Designing a minibinder against the toxin RelE

The target was RelE, the toxin of a bacterial addiction module. The sequence used may represent one domain of the protein.

Target sequence: MNFRETKEFENDFKKLNKKFRSLPEDLERLKKLLTKEPLGVGKHFAVLHNSPSLSIVKARLACKYLKNSTSSLRVIYAYHEETKEIELIEFIELYFKSSKAREDFARLQEYLKAHKS

Starting binder, 64 residues: NIKRELEAILRALIEIAKEYGLSPSVVVLYFLRFLKRYGTEEEYRTFQRLFQKFLEEKRKREDD

Backbone model:
Amino acid sequence: MNFRETKEFENDFKKLNKKFRSLPEDLERLKKLLTKEPLGVGKHFAVLHNSPSLSIVKARLACKYLKNSTSSLRVIYAYHEETKEIELIEFIELYFKSSKAREDFARLQEYLKAHKS
Amino acid sequence: NIKRELEAILRALIEIAKEYGLSPSVVVLYFLRFLKRYGTEEEYRTFQRLFQKFLEEKRKREDD
């Protein structure tokens, strides 16, 4: 399993990591899970978009410091399975749900447009 | 007809996923992937359209 991060995700991560110091560990834990289950497991994963070449998934990211509420961090990622020999997960967005209600639809649409062909 | 049968399967998969504490959209996607590998082209394409409609409706009503 290959993992990539968009520039926008890297910016999201950098900003949120200042507040949520466990984010590097939390993300590594998610990557280990996604290596075995690229679409995730259980109720904390949802498909936002599917095409023959990729799926967009929204996941709740477990964070050590957010124990008092349902998981408040969200990760949006693309799972590319067009070629069975090389699987790729690309992280698109990371956000804190208290800061915004849902993912950036425009960013997602731009991503899908760039990977349509 | 094949569309009505696939619609019934979609509804059943959603209900089963909810009963077992699973993600309906992920469970339904696994069935779509099964059809891609083992089903007819008509079954796959028909279910793919139903799934897209389900995802659009889910997006309009919920944010989880």
């Amino acid at each position: 399993m290959n993992f990539r991060e968009t520039k926008e995700f890297e910016n999201d991560f950098k900003k949120l990591n200042k507040k949520f110091r466990s984010l590097p560990e939390d993300l590594e834990r998610l990557k280990k899970l996604l290596t075995k289950e690229p679409l995730g497991v259980g109720k904390h994963f949802a498909v936002l978009h599917n095409s023959p070449s990729l799926s967009i998934v929204k996941a709740r990211l477990a964070c050590k410091y957010l124990k008092n509420s349902t998981s408040s961090l969200r990760v949006i990622y693309a799972y590319h399975e067009e070629t069975k020999e090389i699987e790729l997960i690309e992280f698109i967005e990371l956000y804190f749900k208290s800061s915004k209600a849902r993912e950036d639809f425009a960013r997602l649409q731009e991503y899908l447009k760039a990977h349509k062909s | 007809n094949i569309k009505r049968e696939l619609e019934a399967i979609l509804r059943a998969l959603i209900e089963i996923a909810k009963e077992y504490g699973l993600s309906p959209s992920v469970v339904v996607l696994y069935f779509l992937r099964f059809l891609k590998r083992y089903g007819t082209e008509e079954e796959y394409r028909t279910f793919q359209r139903l799934f897209q409609k389900f995802l659009e409706e889910k997006r309009k009503r919920e944010d989880d």

The site centred on a RelE strand running from Phe45 to Asn50, with Leu39, Pro52 and Glu81 in nearby loops. The starting binder faced it mainly with its second and third helices. All structures and outcomes described here came from computation, and none was measured in an experiment. In each step, replacements were made in the working design, meaning the best design up to that point.

Step 1. The combination p.Tyr30Thr + p.Leu32Phe + p.Lys36Glu was predicted to impair binding severely and was discarded. In binder helix 2, Tyr30 had hydrogen bonded to target Glu37, Leu32 had grazed target Asn50, and Lys36 had bonded to the backbone of target Pro52. The variant could not be placed reliably on RelE. Glutamate cannot donate a hydrogen bond as lysine does, which may have contributed.

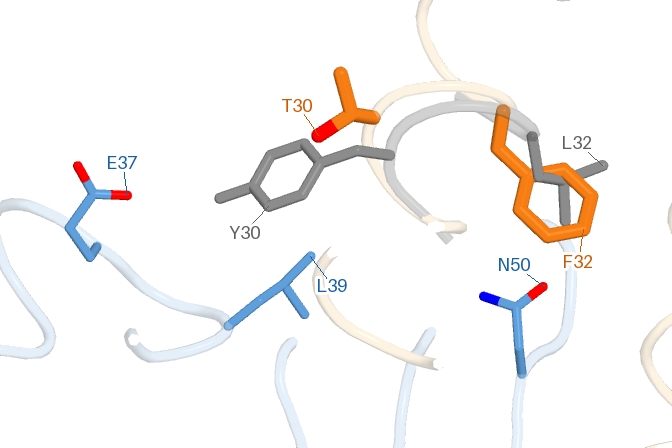
Binder replacements p.Tyr30Thr + p.Leu32Phe are laid onto the earlier pose, with old side chains gray, new ones orange, and target Glu37, Leu39 and Asn50 blue. In every panel, a dashed line is a polar contact in that particular model; some don't hold up in repeat predictions, and the text doesn't count them.

Step 2. With p.Arg33Asn + p.Leu55Phe + p.Asp64Glu, the binder was far inferior by the score, and the starting design stayed. Binder Arg33 had lain against target Leu39 and formed a salt bridge with target Glu81. Binder Leu55 had covered target Val47 and His49, while the backbone of binder Asp64 had bonded to target Arg60. No dependable pose emerged. Asparagine lacks arginine's reach and charge, and phenylalanine may have crowded the strand.

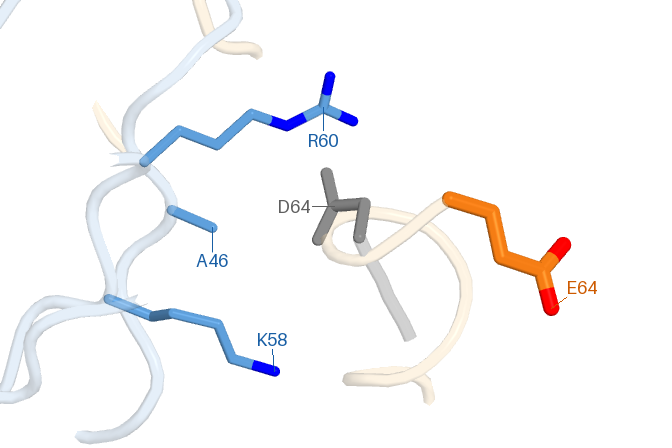
Binder replacement p.Asp64Glu is shown with target Ala46, Lys58 and Arg60.

Step 3. The variant p.Phe51Val + p.Asp63Lys was predicted to bind more weakly and was dropped. Binder Phe51, in helix 3, had rested on target Val47 and Asn50, and binder Asp63, in the tail, had paired with target Lys97. Neither new residue held a steady contact. Binder Tyr30 gained a bond to the backbone of target Gly40, while binder Asp64 lost its bond to target Arg60. Either the shorter reach of valine or the charge reversal could explain the decline.

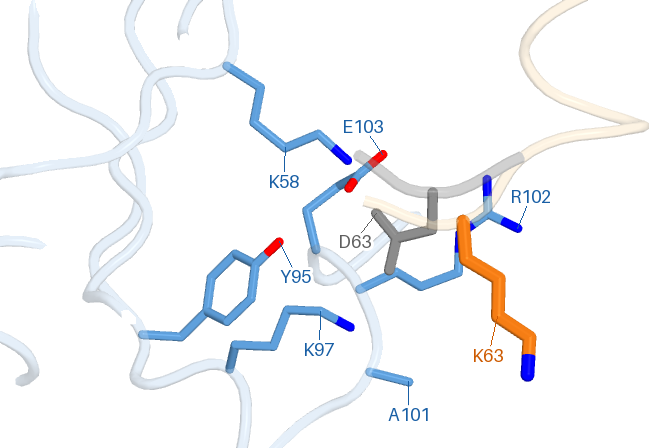
Binder replacement p.Asp63Lys is shown with target residues including Lys97, Arg102 and Glu103.

Step 4. The pair p.Tyr30His + p.Gln52Asn was predicted to improve binding and entered the working design. Both binder positions gave up hydrogen bonds, Tyr30 to target Glu37 and Gln52 to the backbone of target Asn50. Their successors only brushed target Leu39 and Asn50, respectively. However, the loop before helix 2 gained backbone-to-backbone bonds, from binder Gly21 to target Lys43 and from binder Ser23 to target Gly42. The smaller side chains may have let that loop settle closer, though neither was tested alone.

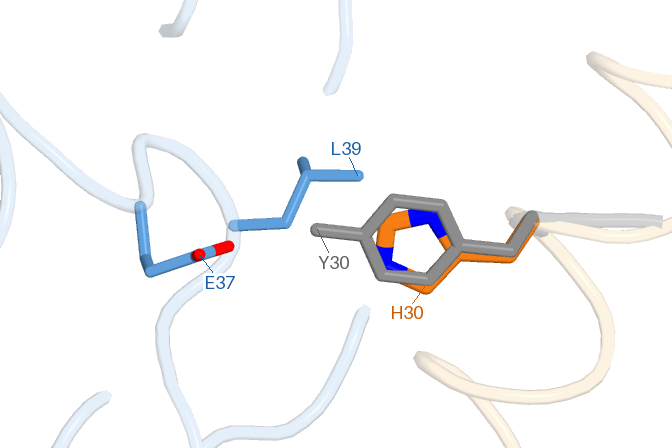
Binder replacement p.Tyr30His is shown with target Glu37 and Leu39.

Step 5. Introducing p.Leu29Tyr + p.Leu55Ile gave much weaker predicted binding, so neither was kept. Binder Leu29, in helix 2, had nestled among target Leu39, Val47 and Asn50. Tyrosine kept only Leu39 of these and reached out to bond with target Glu81. Binder residue 55 moved from target Val47 and His49 to Leu48, and the newly gained loop bonds disappeared. A longer ring and a differently branched side chain probably shifted the binder on the strand.

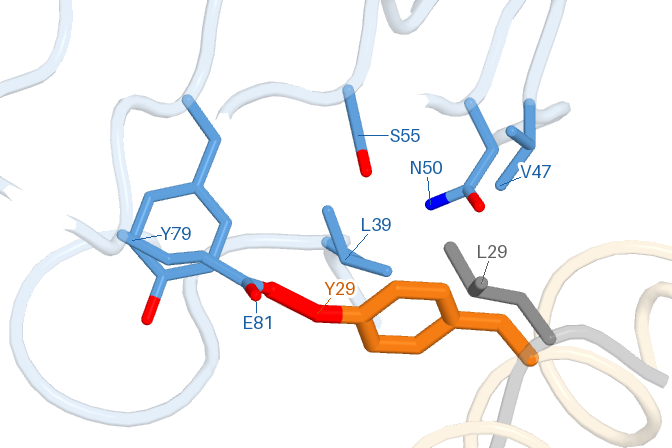
Binder replacement p.Leu29Tyr is shown with target residues including Leu39, Val47, Asn50 and Glu81.

Step 6. After p.Gln48Asn + p.Glu62Gly, predicted binding was essentially unchanged, and the working design stood. Binder Gln48 had skimmed target Asn50 and Pro52, whereas binder Asn48 and Asn52 now both hydrogen bonded to target Asn50. In exchange, binder Leu29 lost its packing against that residue, and the backbone bond from binder residue 62 to target Arg102 faded to a light touch. The gains and losses may have cancelled.

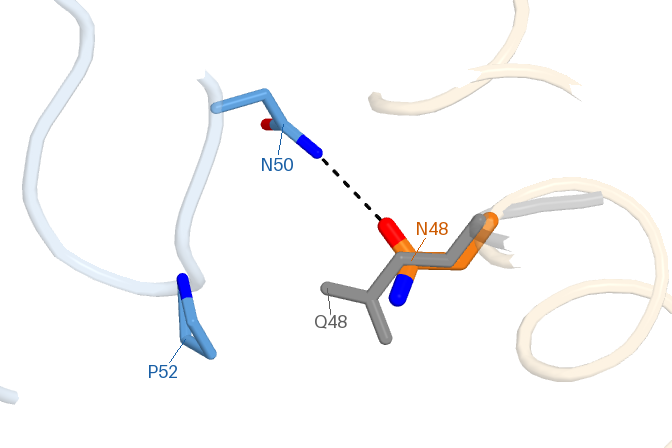
Binder replacement p.Gln48Asn is shown with target Asn50 and Pro52.

Step 7. The variant p.Lys58Arg + p.Glu62Gly was predicted to bind more tightly and became the working design. Binder residue 58 had no lasting target contact before or after, and binder residues 59 and 62 lost backbone bonds to target Arg102. Binder Asp64, however, gained packing against target Leu48, a backbone bond to target Lys58 and a salt bridge with target Arg102. A flexible glycine may have helped the acidic tail reach this basic patch, but the same replacement brought no net gain in step 6, so it cannot take sole credit.

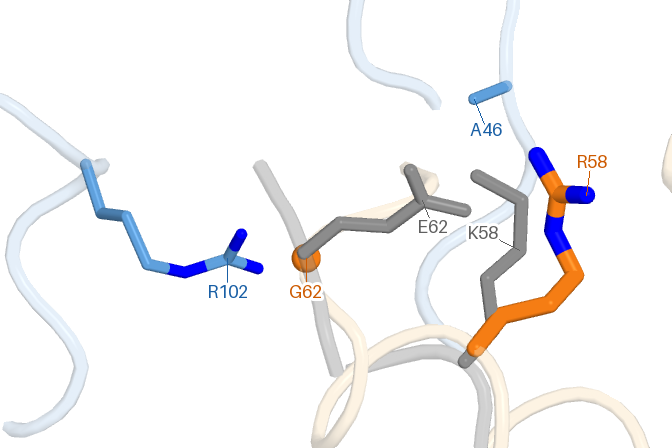
Binder replacements p.Lys58Arg + p.Glu62Gly are shown with target Ala46 and Arg102.

Step 8. Next came p.Ser23Thr + p.Leu29Phe, which was far inferior by the score and was set aside. Binder Ser23 had bonded to the backbone at target Gly42 and Phe45, and binder Leu29 had sat against target Leu39, Val47 and Asn50. The variant's placement was too uncertain to read contacts from. Both replacements added bulk where the fit was probably already close.

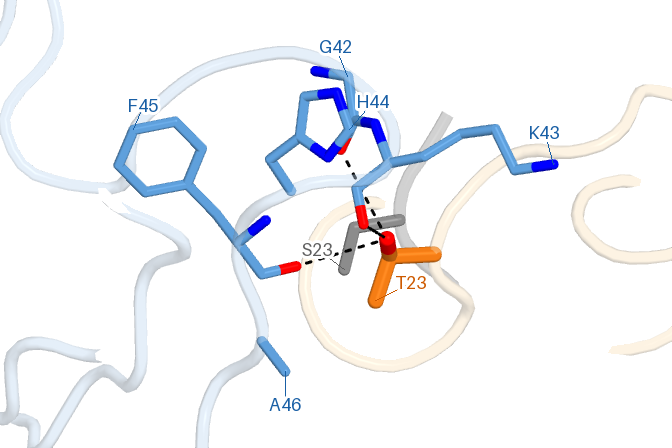
Binder replacement p.Ser23Thr is shown with the target stretch from Gly42 to Ala46.

Step 9. Together, p.Leu29Ala + p.Lys60Ala were predicted to impair binding and were not retained. Binder Ala29 scarcely reached target Leu39 and Val47, where leucine had packed, while binder residue 60 had no steady partner in either form. Binder Val26 picked up target Leu39, but binder Gly21 lost its bond to target Lys43, and binder Asp64 lost a salt bridge with target Lys58. Reduced hydrophobic contact at binder position 29 seemed the likelier cause.

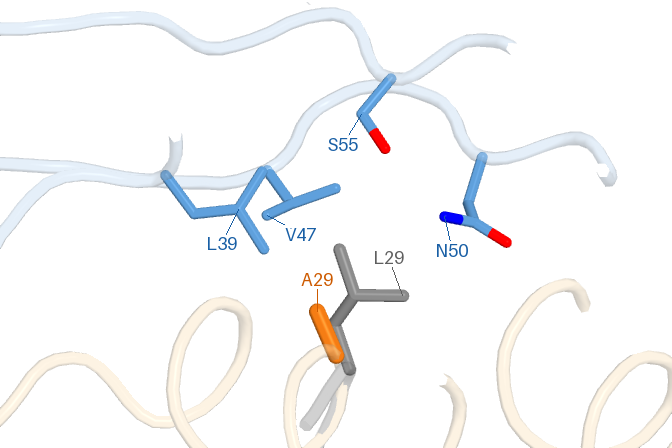
Binder replacement p.Leu29Ala is shown with target Leu39, Val47, Asn50 and Ser55.

Step 10. A binder carrying p.Ser23Leu + p.Val26Ile was predicted to bind far more weakly and was rejected. Binder Leu23 lay against target Lys43 and Ala46 but made none of serine's hydrogen bonds. Binder Ile26 kept valine's contact with target Phe45 and added Val47. Despite some new contacts elsewhere, binder Gly21 lost its bond to target Lys43, and binder Asp64 lost its packing on target Leu48 and backbone bond to target Lys58. Extra packing apparently could not replace the hydrogen bonds along the target backbone.

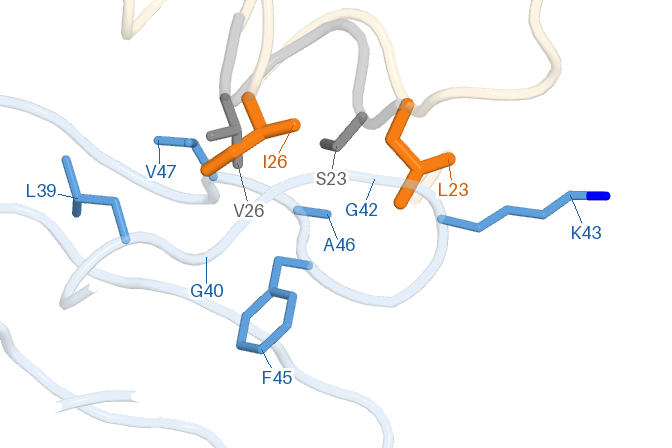
Binder replacements p.Ser23Leu + p.Val26Ile are shown with target residues including Lys43, Phe45, Ala46 and Val47.

Step 11. The set p.Asn1Ser + p.Ile14Val + p.Asp63Glu was superior by the score and was carried forward. These binder positions lay at the amino terminus, in helix 1 and in the tail. None held a steady target contact in the working design or in the variant, and binder Asp64 lost its salt bridge with target Lys58. The contacts did not explain the gain.

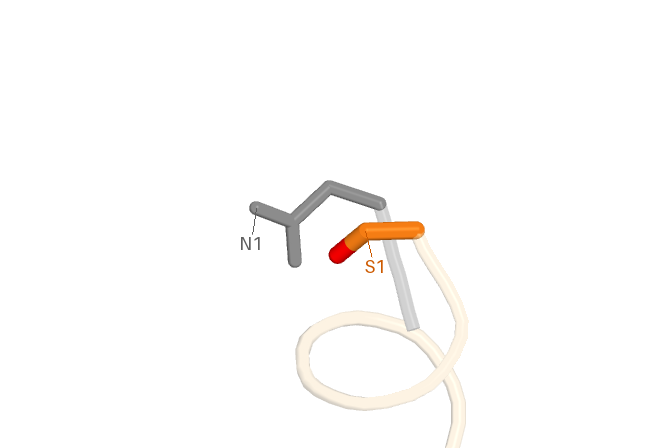
Binder replacement p.Asn1Ser is shown, with no target residue near enough to draw.

Step 12. With p.Glu5Phe + p.Gln48Asn, the binder was about level by the score, and neither replacement was adopted. Binder residue 5, in helix 1, had no steady target contact as either amino acid. Binder residue 48 traded a glancing contact with target Pro52 for one with Asn50. As in step 6, it appeared to be a tolerant position at the rim.

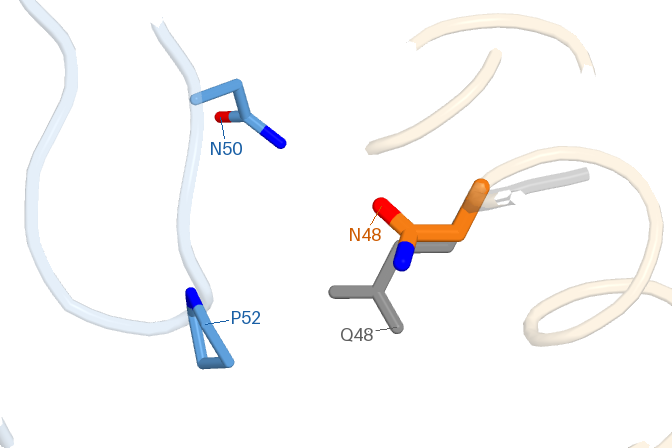
Binder replacement p.Gln48Asn is shown beside target Asn50 and Pro52.

Step 13. The pair p.Arg33Lys + p.Tyr44Ala made little difference to predicted binding, leaving the working design in place. Binder Lys33 preserved the salt bridge with target Glu81 but not arginine's packing on target Leu39, and binder Ala44 lost tyrosine's faint contact with target Pro52. Binder Gln48 gained a bond to target Asn50 as binder Lys36 lost its bond to target Pro52. Retaining the positive charge may have been enough at binder position 33.

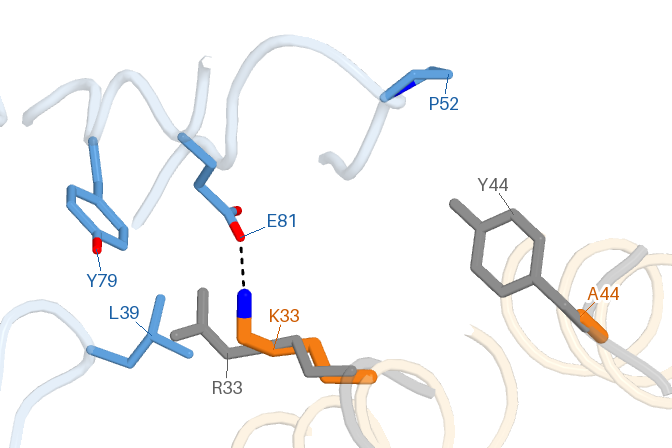
Binder replacements p.Arg33Lys + p.Tyr44Ala are shown with target Leu39, Pro52, Tyr79 and Glu81.

Step 14. The replacements p.Asn52Leu + p.Leu55Asp were predicted to impair binding greatly and were discarded. Binder Asn52 had only grazed target Asn50, whereas binder Leu55 had covered target Val47 and His49. No trustworthy pose was found. Burying a carboxylate against valine strips away its water without offering a partner, so the aspartate was the more plausible cause.

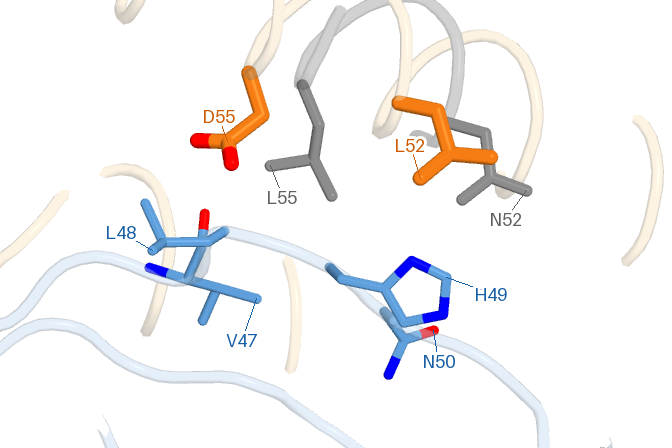
Binder replacements p.Asn52Leu + p.Leu55Asp are shown with target Val47, Leu48, His49 and Asn50.

Step 15. Combining p.Leu29Ala + p.Lys53Arg + p.Lys60Ala gave a variant that was inferior by the score and was not kept. Binder residues 53 and 60, in helix 3, had no steady target partners before or after. Binder Ala29 again fell short of packing against target Leu39 and Val47. Binder Gly21 lost its bond to target Lys43 and binder Arg33 its packing on target Leu39, suggesting that leucine also supported neighbouring contacts.

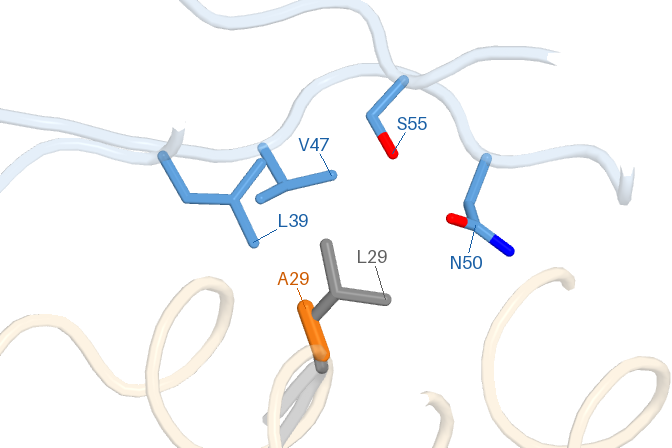
Binder replacement p.Leu29Ala is shown among target Leu39, Val47, Asn50 and Ser55.

Step 16. The variant p.Arg11Glu + p.Glu15Arg + p.Leu29Ala was predicted to bind more weakly, and the working design remained. The swapped charges in binder helix 1 had no steady target contact in either arrangement. The losses of step 15 recurred, although binder Arg33 gained a bond to target Tyr79. Binder Ala29 had now accompanied a decline with three different sets of companions, which implicated it without strictly isolating it.

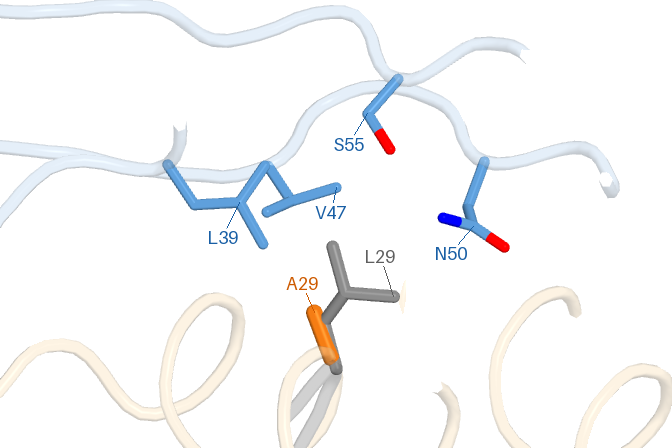
Binder replacement p.Leu29Ala is shown near target Leu39, Val47, Asn50 and Ser55.

Step 17. The combination p.Ser25Ala + p.Phe51Leu + p.Leu55Tyr proved far inferior by the score and was dropped. All three original binder residues had packed around target Val47, and binder Ser25 had also bonded to its backbone. The variant had no reliable placement. Losing the serine hydroxyl, shrinking the phenylalanine or enlarging the leucine could each have disturbed this cluster.

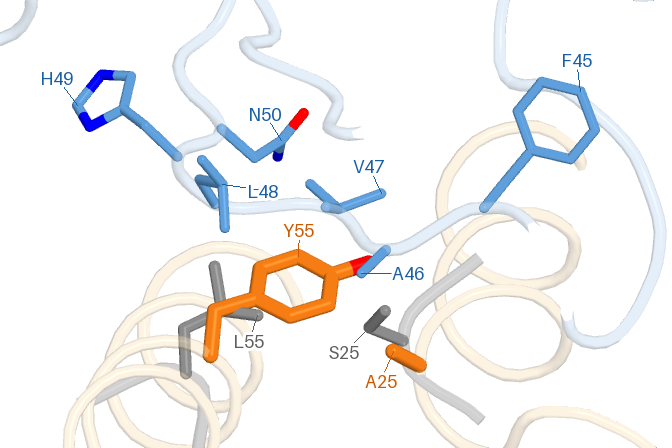
Binder replacements p.Ser25Ala + p.Leu55Tyr are shown with the target strand from Phe45 to Asn50.

Step 18. With p.Val26Tyr + p.His30Ser + p.Gln48Glu, the binder was predicted to bind much more weakly, and the replacements were not kept. Binder Val26 had rested on target Phe45, but tyrosine lay against target Leu39, Gly40 and Val41 instead. Binder Ser30 lost histidine's light contact with target Leu39, while binder residue 48 still brushed target Pro52. Bonds from binder Gly21, Ser23 and Lys36 to target Lys43, Gly42 and Pro52, respectively, disappeared. The large ring may have pushed the binder loop away.

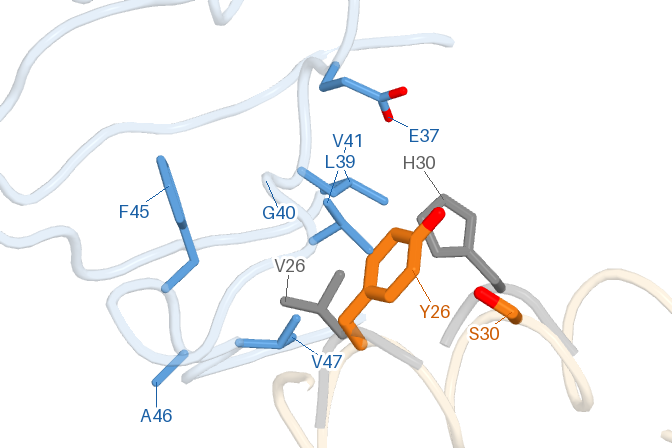
Binder replacements p.Val26Tyr + p.His30Ser are shown with target residues including Leu39, Gly40, Val41 and Phe45.

The best design was the one reached in step 11, which was far superior to the start by the score and had a confidently predicted interface. It carried p.Asn1Ser + p.Ile14Val + p.Tyr30His + p.Gln52Asn + p.Lys58Arg + p.Glu62Gly + p.Asp63Glu.

Final sequence: SIKRELEAILRALVEIAKEYGLSPSVVVLHFLRFLKRYGTEEEYRTFQRLFNKFLEERRKRGED

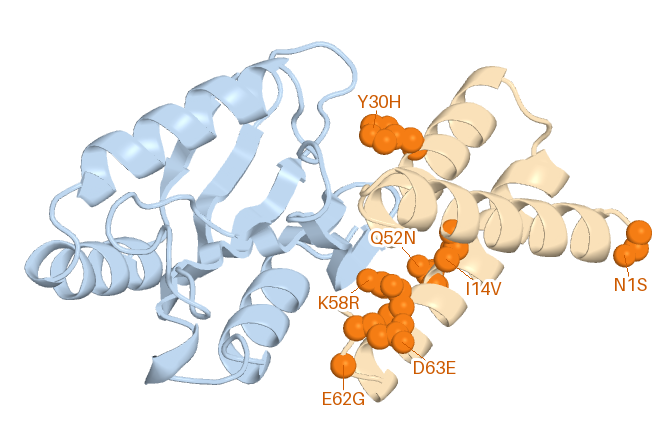
The whole final complex is shown with the target pale blue, the binder pale orange, and side chains that differ from the start as orange spheres.

Overall, the predictions favored a closely fitted hydrophobic face around target Val47. On the binder, this meant Leu29 spanning target Leu39 and Val47, a compact Val26 on target Phe45, an aromatic Phe51 on target Val47 and Asn50, and Leu55 on target Val47 and His49. Beside that face they favored small binder residues, Gly21, Ser23 and Ser25, hydrogen bonded to the target backbone between Gly42 and Val47. At the edges they favored a long, positive side chain at binder position 33 for target Glu81, and a tail placing binder Asp64 against target Leu48 and Arg102.

The predictions disfavored variants with alanine or an aromatic ring at binder position 29, larger residues at 23 or 26, smaller ones at 51, or isoleucine, aspartate or an aromatic ring at 55. Because replacements always came in groups, these preferences remain inferences. The most consistent warning was that new side-chain contacts did not rescue predicted binding when the backbone bonds between the binder loop and the target were lost.